Student: The target is a Transglycosylase SLT domain-containing protein, possibly just one domain of it.
Target sequence: MRTTLKLFLPIIIALSITFTSTAQPKGSFISEEAQEICVKYGEEYDICPELFMAMIEKESSGRPDVESGGCKGLMQISDRWHKDRMERLGVTDIYSVDGNIHVGADYLSELFEKYCDVGIALMVYHGEKNATTKTELSDYADWILTRSAELERMNGK
Starting binder: MKFLDELKKLKEKVGQKDFASQLQEFAKDFVKEVMRNIEDYSEDEVNEVFDELKELLDELDDDSPYFRNINFFIRQYRRMYRRRRRKLRRRRR

Co-folded model of the target and the binder:
Amino acid sequence: MRTTLKLFLPIIIALSITFTSTAQPKGSFISEEAQEICVKYGEEYDICPELFMAMIEKESSGRPDVESGGCKGLMQISDRWHKDRMERLGVTDIYSVDGNIHVGADYLSELFEKYCDVGIALMVYHGEKNATTKTELSDYADWILTRSAELERMNGK
Amino acid sequence: MKFLDELKKLKEKVGQKDFASQLQEFAKDFVKEVMRNIEDYSEDEVNEVFDELKELLDELDDDSPYFRNINFFIRQYRRMYRRRRRKLRRRRR
């Protein structure tokens, strides 16, 4: 008599493979407002907007009101660290969708210019120890780049 | 242009075990030099290097971390390069 033990492995694999929605993939699960602001600052800073969308998914799960360890909002901005940036950009409410993404985009743009390396820029953004000397991507940076590519495909890119 | 010569040497390494990492380092060195010294390099030559990098990227496994990372890197910095060249053309009018 063959047991059903071997059936569990195919079921697990089939469940992971068959998890698809019949709804058309239209990109990130973050709000439409957040996506529009990602496009706005992607154009201003010449950064792929899907990169910002992936970062927002990872940093806050799309929630504009979250705080963790002094980091605030969609892109988890430290308003203490970025006080001068916020003043230059005219951002007075770091929890606002526009202001939060603006500060994050401006900071990431600065890192792209400084390091000429997207992976290093993401790891510095994340505050990782020894970010500028790593030879491999952290899980954070790898996830962001992987998700950004996925979002681009969903958006027809 | 020295990057086209370096790229020719890199093409000879397709199939070697360290090809992907060398392609990544080439792309980083190329972008860093060009973006910091943009007027020292002709747009046609820079675009030729970007085109050749895209072709070499096809030699990598589509699902490798090197492919994803180099692909995003090339697309992002090529976009930034094109915008800076457009700005330079407007200022010279």

Tutor: One caution: every structure and every effect we discuss comes from computation, not from experiment.

Student: The first design makes two changes on the binder's helix 4, P to D at position 65 and N to F at position 69. Does it gain or lose affinity for the target?

Tutor: It is predicted to lose affinity, so the template stays the starting binder. P65 has no steady contact there, and N69 only grazes the target's L137 and L145. With both changes in, the model can't place either new side chain reliably. One possible reason is that D65 brings a negative charge to a target surface already rich in acids.

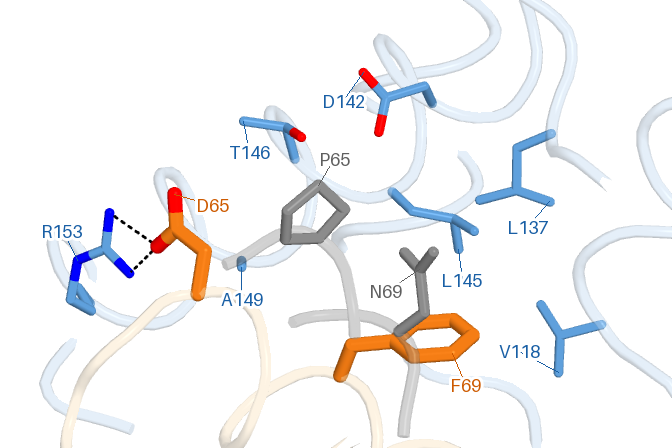
P65D and N69F, old side chains gray and new ones orange, with target residues in blue including L137, D142 and L145. Each close-up shows one of several predicted models, with close polar atoms joined by dashes; the text counts only contacts that most of the models share.

Student: Next, R to Q at position 36 on helix 2 and Q to M at position 76 on helix 4. Could they give the binder a tighter hold?

Tutor: No, the predicted hold is looser, and the template is unchanged. In the template, R36 hydrogen-bonds to the backbone of the target's K114. Q76 does the same with the backbone of D46 and C48, and rests against F112. The new side chains have no dependable placement. Methionine can't form Q76's hydrogen bonds, which may be part of the cost, but the two changes aren't separated.

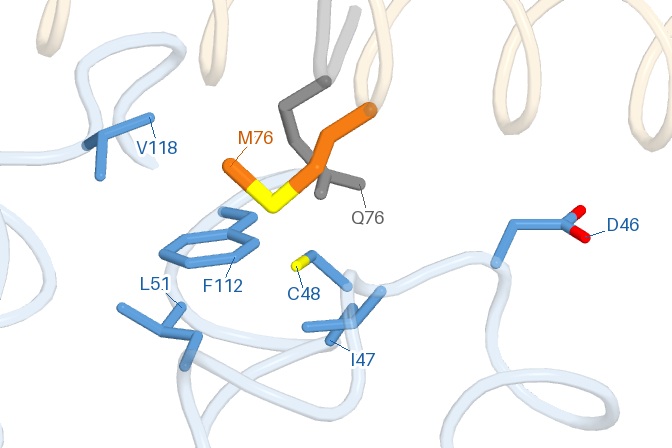
Q76M, with the target's D46, C48 and F112 among the residues drawn.

Student: Now three changes on helix 4: R to Q at position 68, N to L at position 69 and M to I at position 80. Is this the better binder?

Tutor: No, it is predicted to be worse, and the template stands. R68 pairs with the target's D142 and also contacts T146. N69 and M80 make only light contacts, M80's being with D46, F112 and E113. None of the three replacements is placed with confidence, so the contacts can't say which change does the harm.

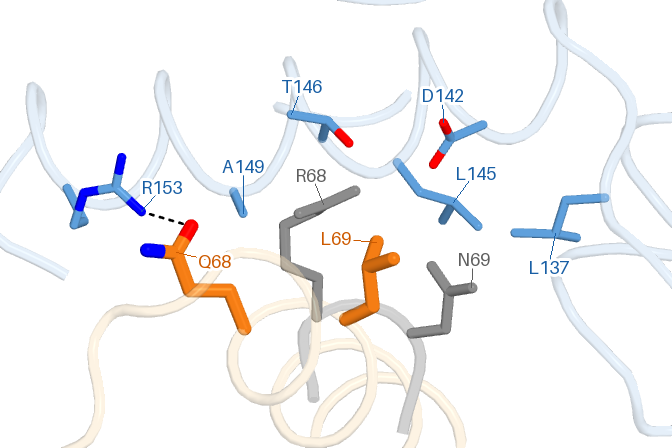
R68Q and N69L, with the target's L137, D142, L145 and T146 among the residues drawn.

Student: Another three: K to R at position 28 on helix 2, then R to F at position 68 and Y to Q at position 77 on helix 4. Is affinity gained or lost?

Tutor: Gained, according to the prediction, so all three changes enter the template. R28 keeps the salt bridge to the target's D117. F68 gives up D142 and T146 but packs against A149 and R153. Q77 hydrogen-bonds to the backbone of C116 and V118, where Y77 had used F112 and D117. The binder also shifts, and F72 now reaches S148 and A149. F68's greasy ring probably suits A149, but the credit belongs to the group.

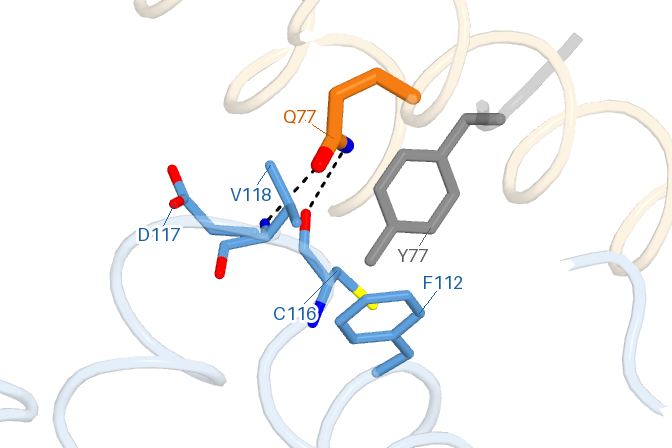
Y77Q, with the target's F112, C116, D117 and V118.

Student: On that new template, take R to H at position 83 and K to R at position 87, both on helix 4. Could the hold get tighter?

Tutor: No, a looser hold is expected, and neither change is kept. R83 forms salt bridges with the target's D46 and E113, and K87 forms one with E113. H83 keeps only D46, through a hydrogen bond and packing, while R87 finds no steady partner. Histidine is mostly uncharged at neutral pH, so it is probably a weaker match for these acids. R87 keeps its charge, and the contacts don't show why it lets go.

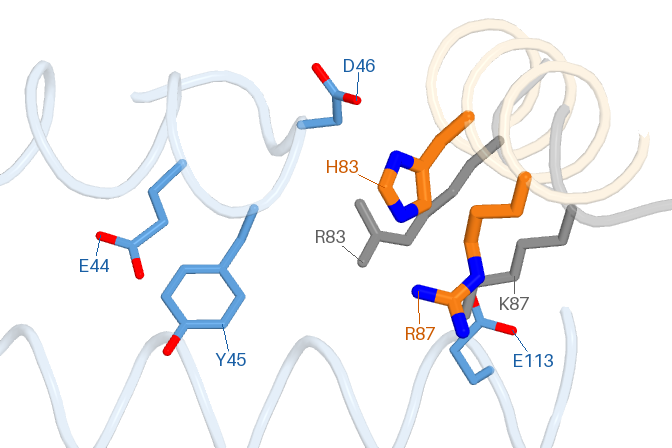
R83H and K87R, with the target's E44, Y45, D46 and E113.

Student: What about F to L at position 68, by itself? Is that a better binder?

Tutor: No, it is predicted to be worse, so F68 stays. F68 packs on the target's A149 and R153, whereas L68 settles on L145 and T146 as the binder shifts. Q24 and N69 gain hydrogen bonds to D117, but M35 loses C116, and F72 loses A149 and E152. Leucine is smaller and has no aromatic ring, so it likely covers this patch less well.

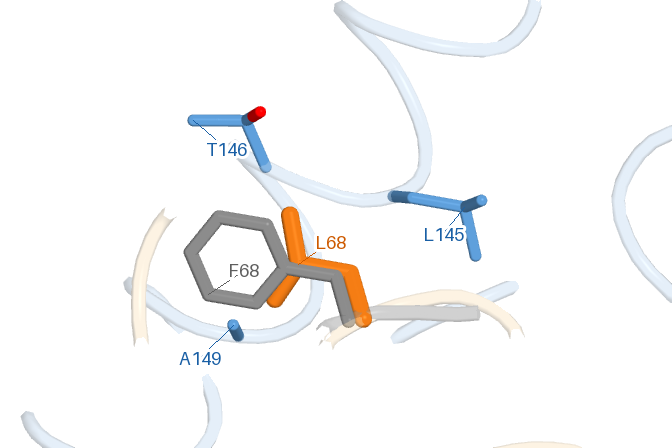
F68L, the old binder laid onto the new pose, with the target's L145, T146 and A149.

Student: Then R to H at position 75 and M to Q at position 80, again on helix 4. Gain or loss?

Tutor: A large predicted loss of affinity; the template is kept. R75 forms a salt bridge with the target's E152, and M80 packs on F112 and C116. Neither replacement has a trustworthy placement. Swapping greasy M80 for a polar side chain probably doesn't suit F112, though the pair can't be untangled.

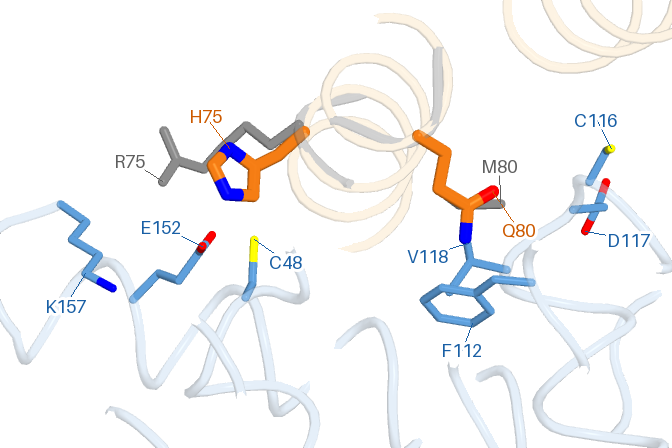
R75H and M80Q, the variant laid onto the earlier pose, with the target's F112, C116 and E152 among the residues drawn.

Student: And F to L at position 72 together with R to F at position 75? Could that tighten the hold?

Tutor: No, the modelled hold is much looser, and both changes are dropped. F72 is surrounded by the target's C48, L51, L145, S148, A149 and E152, and R75 pairs with E152. The new side chains can't be placed reliably. F75 has no charge to offer E152, which may contribute, but F72L changes at the same time.

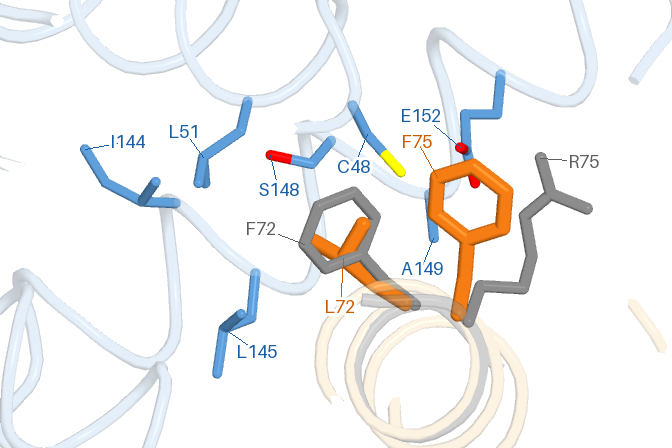
F72L and R75F, the variant laid onto the earlier pose, with the target's L51, L145, A149 and E152 among the residues drawn.

Student: Try N to P at position 69 alone. Is it the better binder?

Tutor: No, it is predicted to be worse, and N69 remains. In the current template N69 hydrogen-bonds to the target's D142 and packs on L145. P69 loses both and rests on T146 instead. Proline's side chain has no polar group to offer D142, a likely reason for the drop.

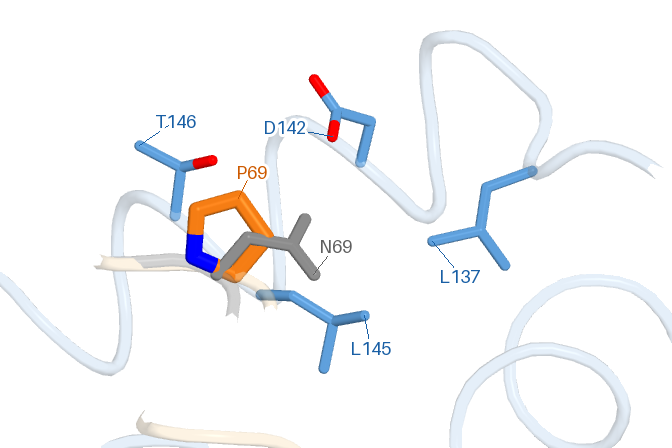
N69P, with the target's L137, D142, L145 and T146.

Student: Now F to M at position 72 with Q to N at position 76. Does affinity rise or fall?

Tutor: It is predicted to fall sharply, so the template holds. F72 has the broad greasy contacts we just saw, while Q76 hydrogen-bonds to the backbone of the target's D46 and C48 and packs on I47, F112 and V118. Neither new side chain is confidently placed. Asparagine is shorter than glutamine and may not reach as far, but this design doesn't isolate it.

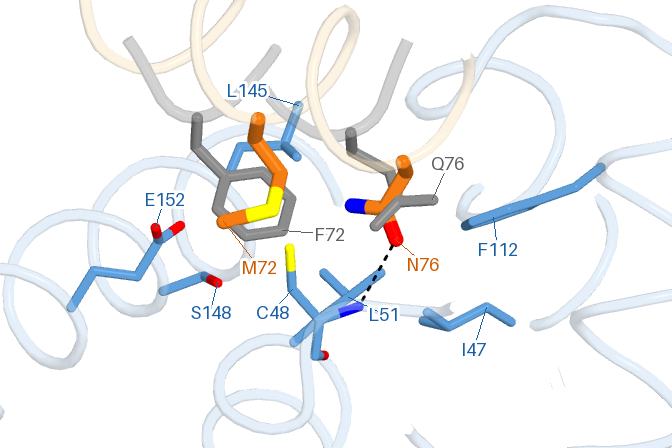
F72M and Q76N, with the target's I47, C48, L51 and F112 among the residues drawn.

Student: F to L at position 73, next door on helix 4: could it improve the hold?

Tutor: No, a looser hold is predicted, and F73 stays for now. F73 packs on the target's V118, and L73 makes no steady contact at all. The lost packing probably accounts for the drop.

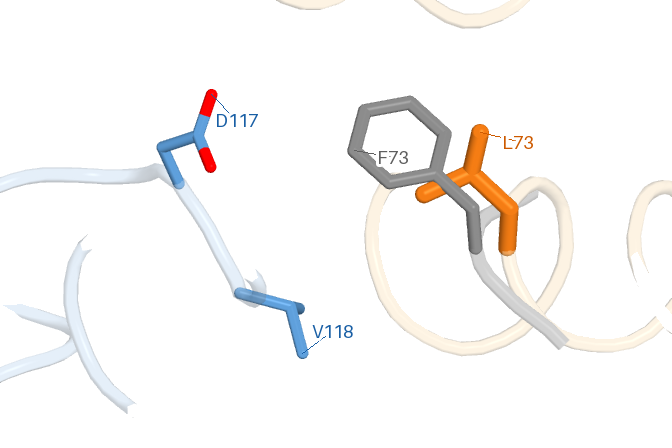
F73L, with the target's D117 and V118.

Student: Moving to helix 2, S to K at position 21 and K to Q at position 32. Better binder or not?

Tutor: Predicted better, and by a wide margin, so both changes join the template. Neither S21 nor K32 had a steady contact. K21 now just reaches the target's E136, and Q32 hydrogen-bonds to D117 and packs on it. Nearby, R28 and R36 gain hydrogen bonds to the backbone of T135 and Y115, and M80 packs on V118. K21's positive charge near E136 may help, but the gain belongs to the pair.

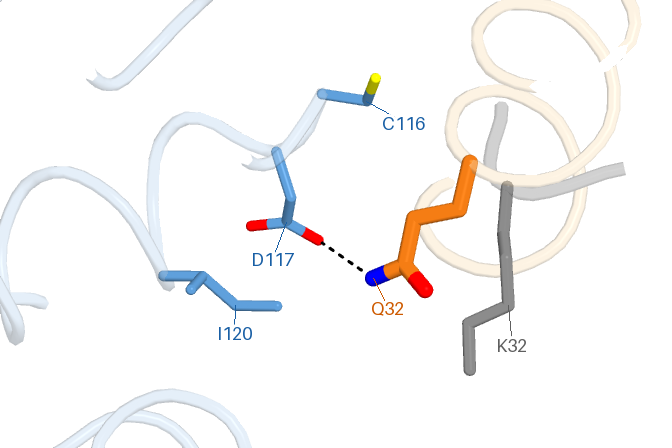
K32Q, with the target's C116, D117 and I120.

Student: On this template, F to M at position 72 alone. Gain or loss?

Tutor: A large loss in predicted affinity, so F72 is kept. M72 touches only the target's L51 and V118, in a different pose, and the contacts with C48, L145, S148, A149 and E152 are gone. With no other change involved, this points to F72 itself. Methionine lacks the aromatic ring that seems to fill this pocket.

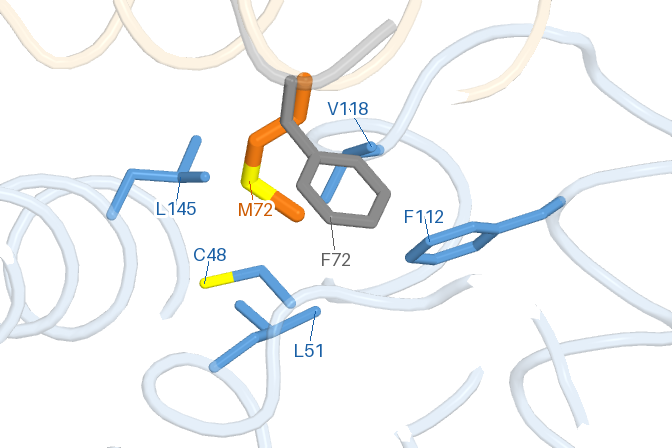
F72M, the old binder laid onto the new pose, with the target's C48, L51, V118 and L145 among the residues drawn.

Student: And N to F at position 69 alone? Could that tighten things?

Tutor: No, the hold is predicted to be much looser, and N69 stays. F69 packs on the target's L137 and L145 but gives up the hydrogen bond to D142. R36, M80 and R84 also lose contacts with Y115, V118 and E113. Extra greasy contact apparently doesn't repay the lost polar one.

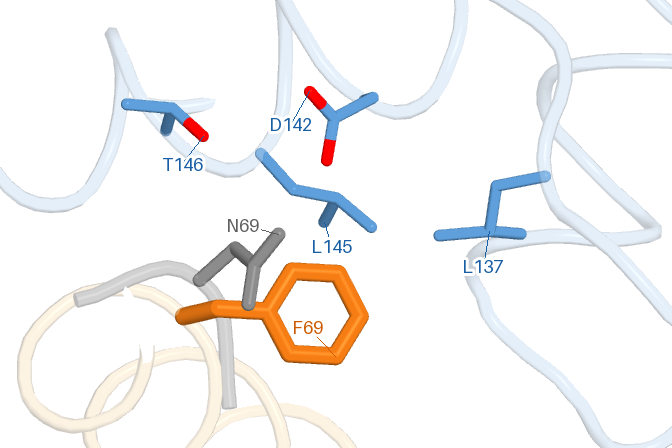
N69F, with the target's L137, D142, L145 and T146.

Student: Back to position 73, this time F to A. Is it the better binder?

Tutor: Yes, it is predicted to be better, and A73 enters the template. F73 packed on the target's D117 and V118; A73 packs on L145. Q32 trades its D117 hydrogen bond for one to the backbone of Y115 and also packs on C116, while R28 and R36 each lose a backbone hydrogen bond. Alanine's small size may let the surroundings resettle. Smaller isn't simply better, though, since L73 lost ground on an earlier template.

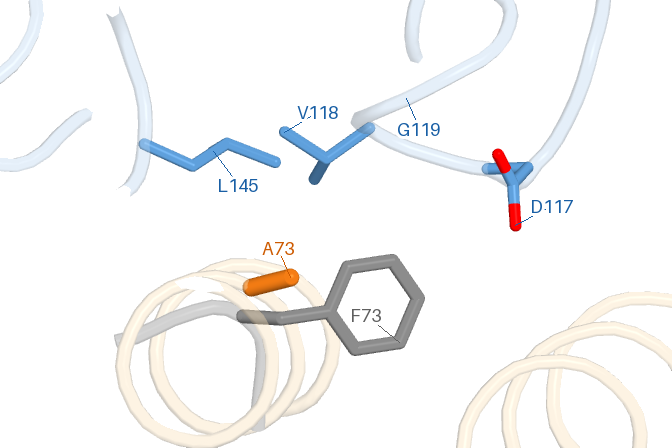
F73A, with the target's D117, V118, G119 and L145.

Student: Next, L to K at position 4 on helix 1 and M to V at position 35 on helix 2. Does affinity go up or down?

Tutor: Down, by the prediction, so neither change is kept. Position 4 has no steady contact before or after, and both M35 and V35 pack on the target's C116. Elsewhere R83 gains a salt bridge to E113, while F68 loses T146 and R84 loses the backbone of E113. These mixed shifts don't clearly explain the drop.

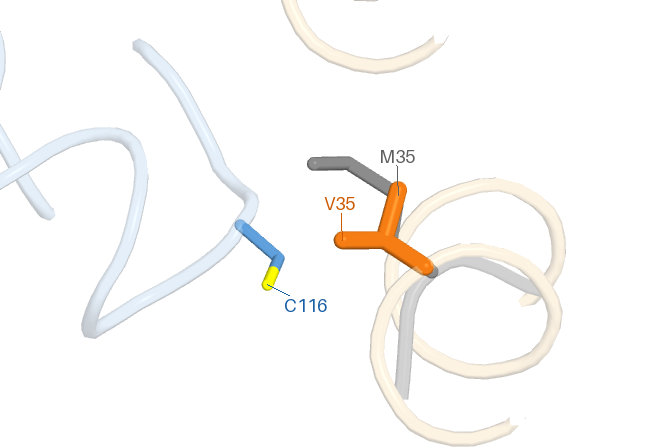
M35V, with the target's C116.

Student: So which design stands as the overall best?

Tutor: The template with A73. It carries S21K, K28R, K32Q, R68F, F73A and Y77Q, and is predicted to be far better than the starting binder.
Final binder: MKFLDELKKLKEKVGQKDFAKQLQEFARDFVQEVMRNIEDYSEDEVNEVFDELKELLDELDDDSPYFFNINFAIRQQRRMYRRRRRKLRRRRR

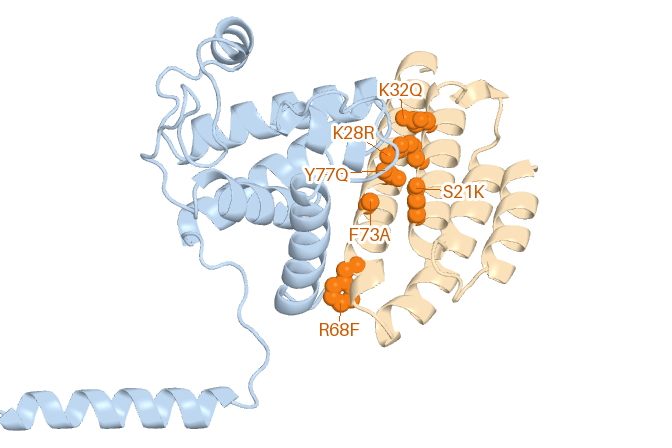
The whole final complex, target pale blue and binder pale orange, with the side chains that differ from the start as orange spheres.

Student: What, then, does this target want from a binder?

Tutor: The predictions favor two binder helices, with helix 4 carrying most of the interface. Position 72 wants phenylalanine, set among the target's L51, L145 and A149; methionine alone costs a great deal. Position 68 favors phenylalanine over leucine. Position 69 wants asparagine, which reaches D142; proline and phenylalanine each fail there alone. Position 73 favors alanine, while leucine does worse than phenylalanine.

Around these, the target's acids call for positive side chains: R28 for D117, R75 for E152, R83 for D46, and R84 and K87 for E113. K21 near E136 fits the same pattern. Glutamine at 76 reaches the target's backbone, and those at 32 and 77 do likewise. Methionines at 35 and 80 cover C116, with M80 also on F112. Support for these outer positions is softer, because their changes were always tested in company.

What to avoid: trimming or swapping F72, giving up N69's polar contact for grease, and, more tentatively, weakening the positive charges that face the target's acids.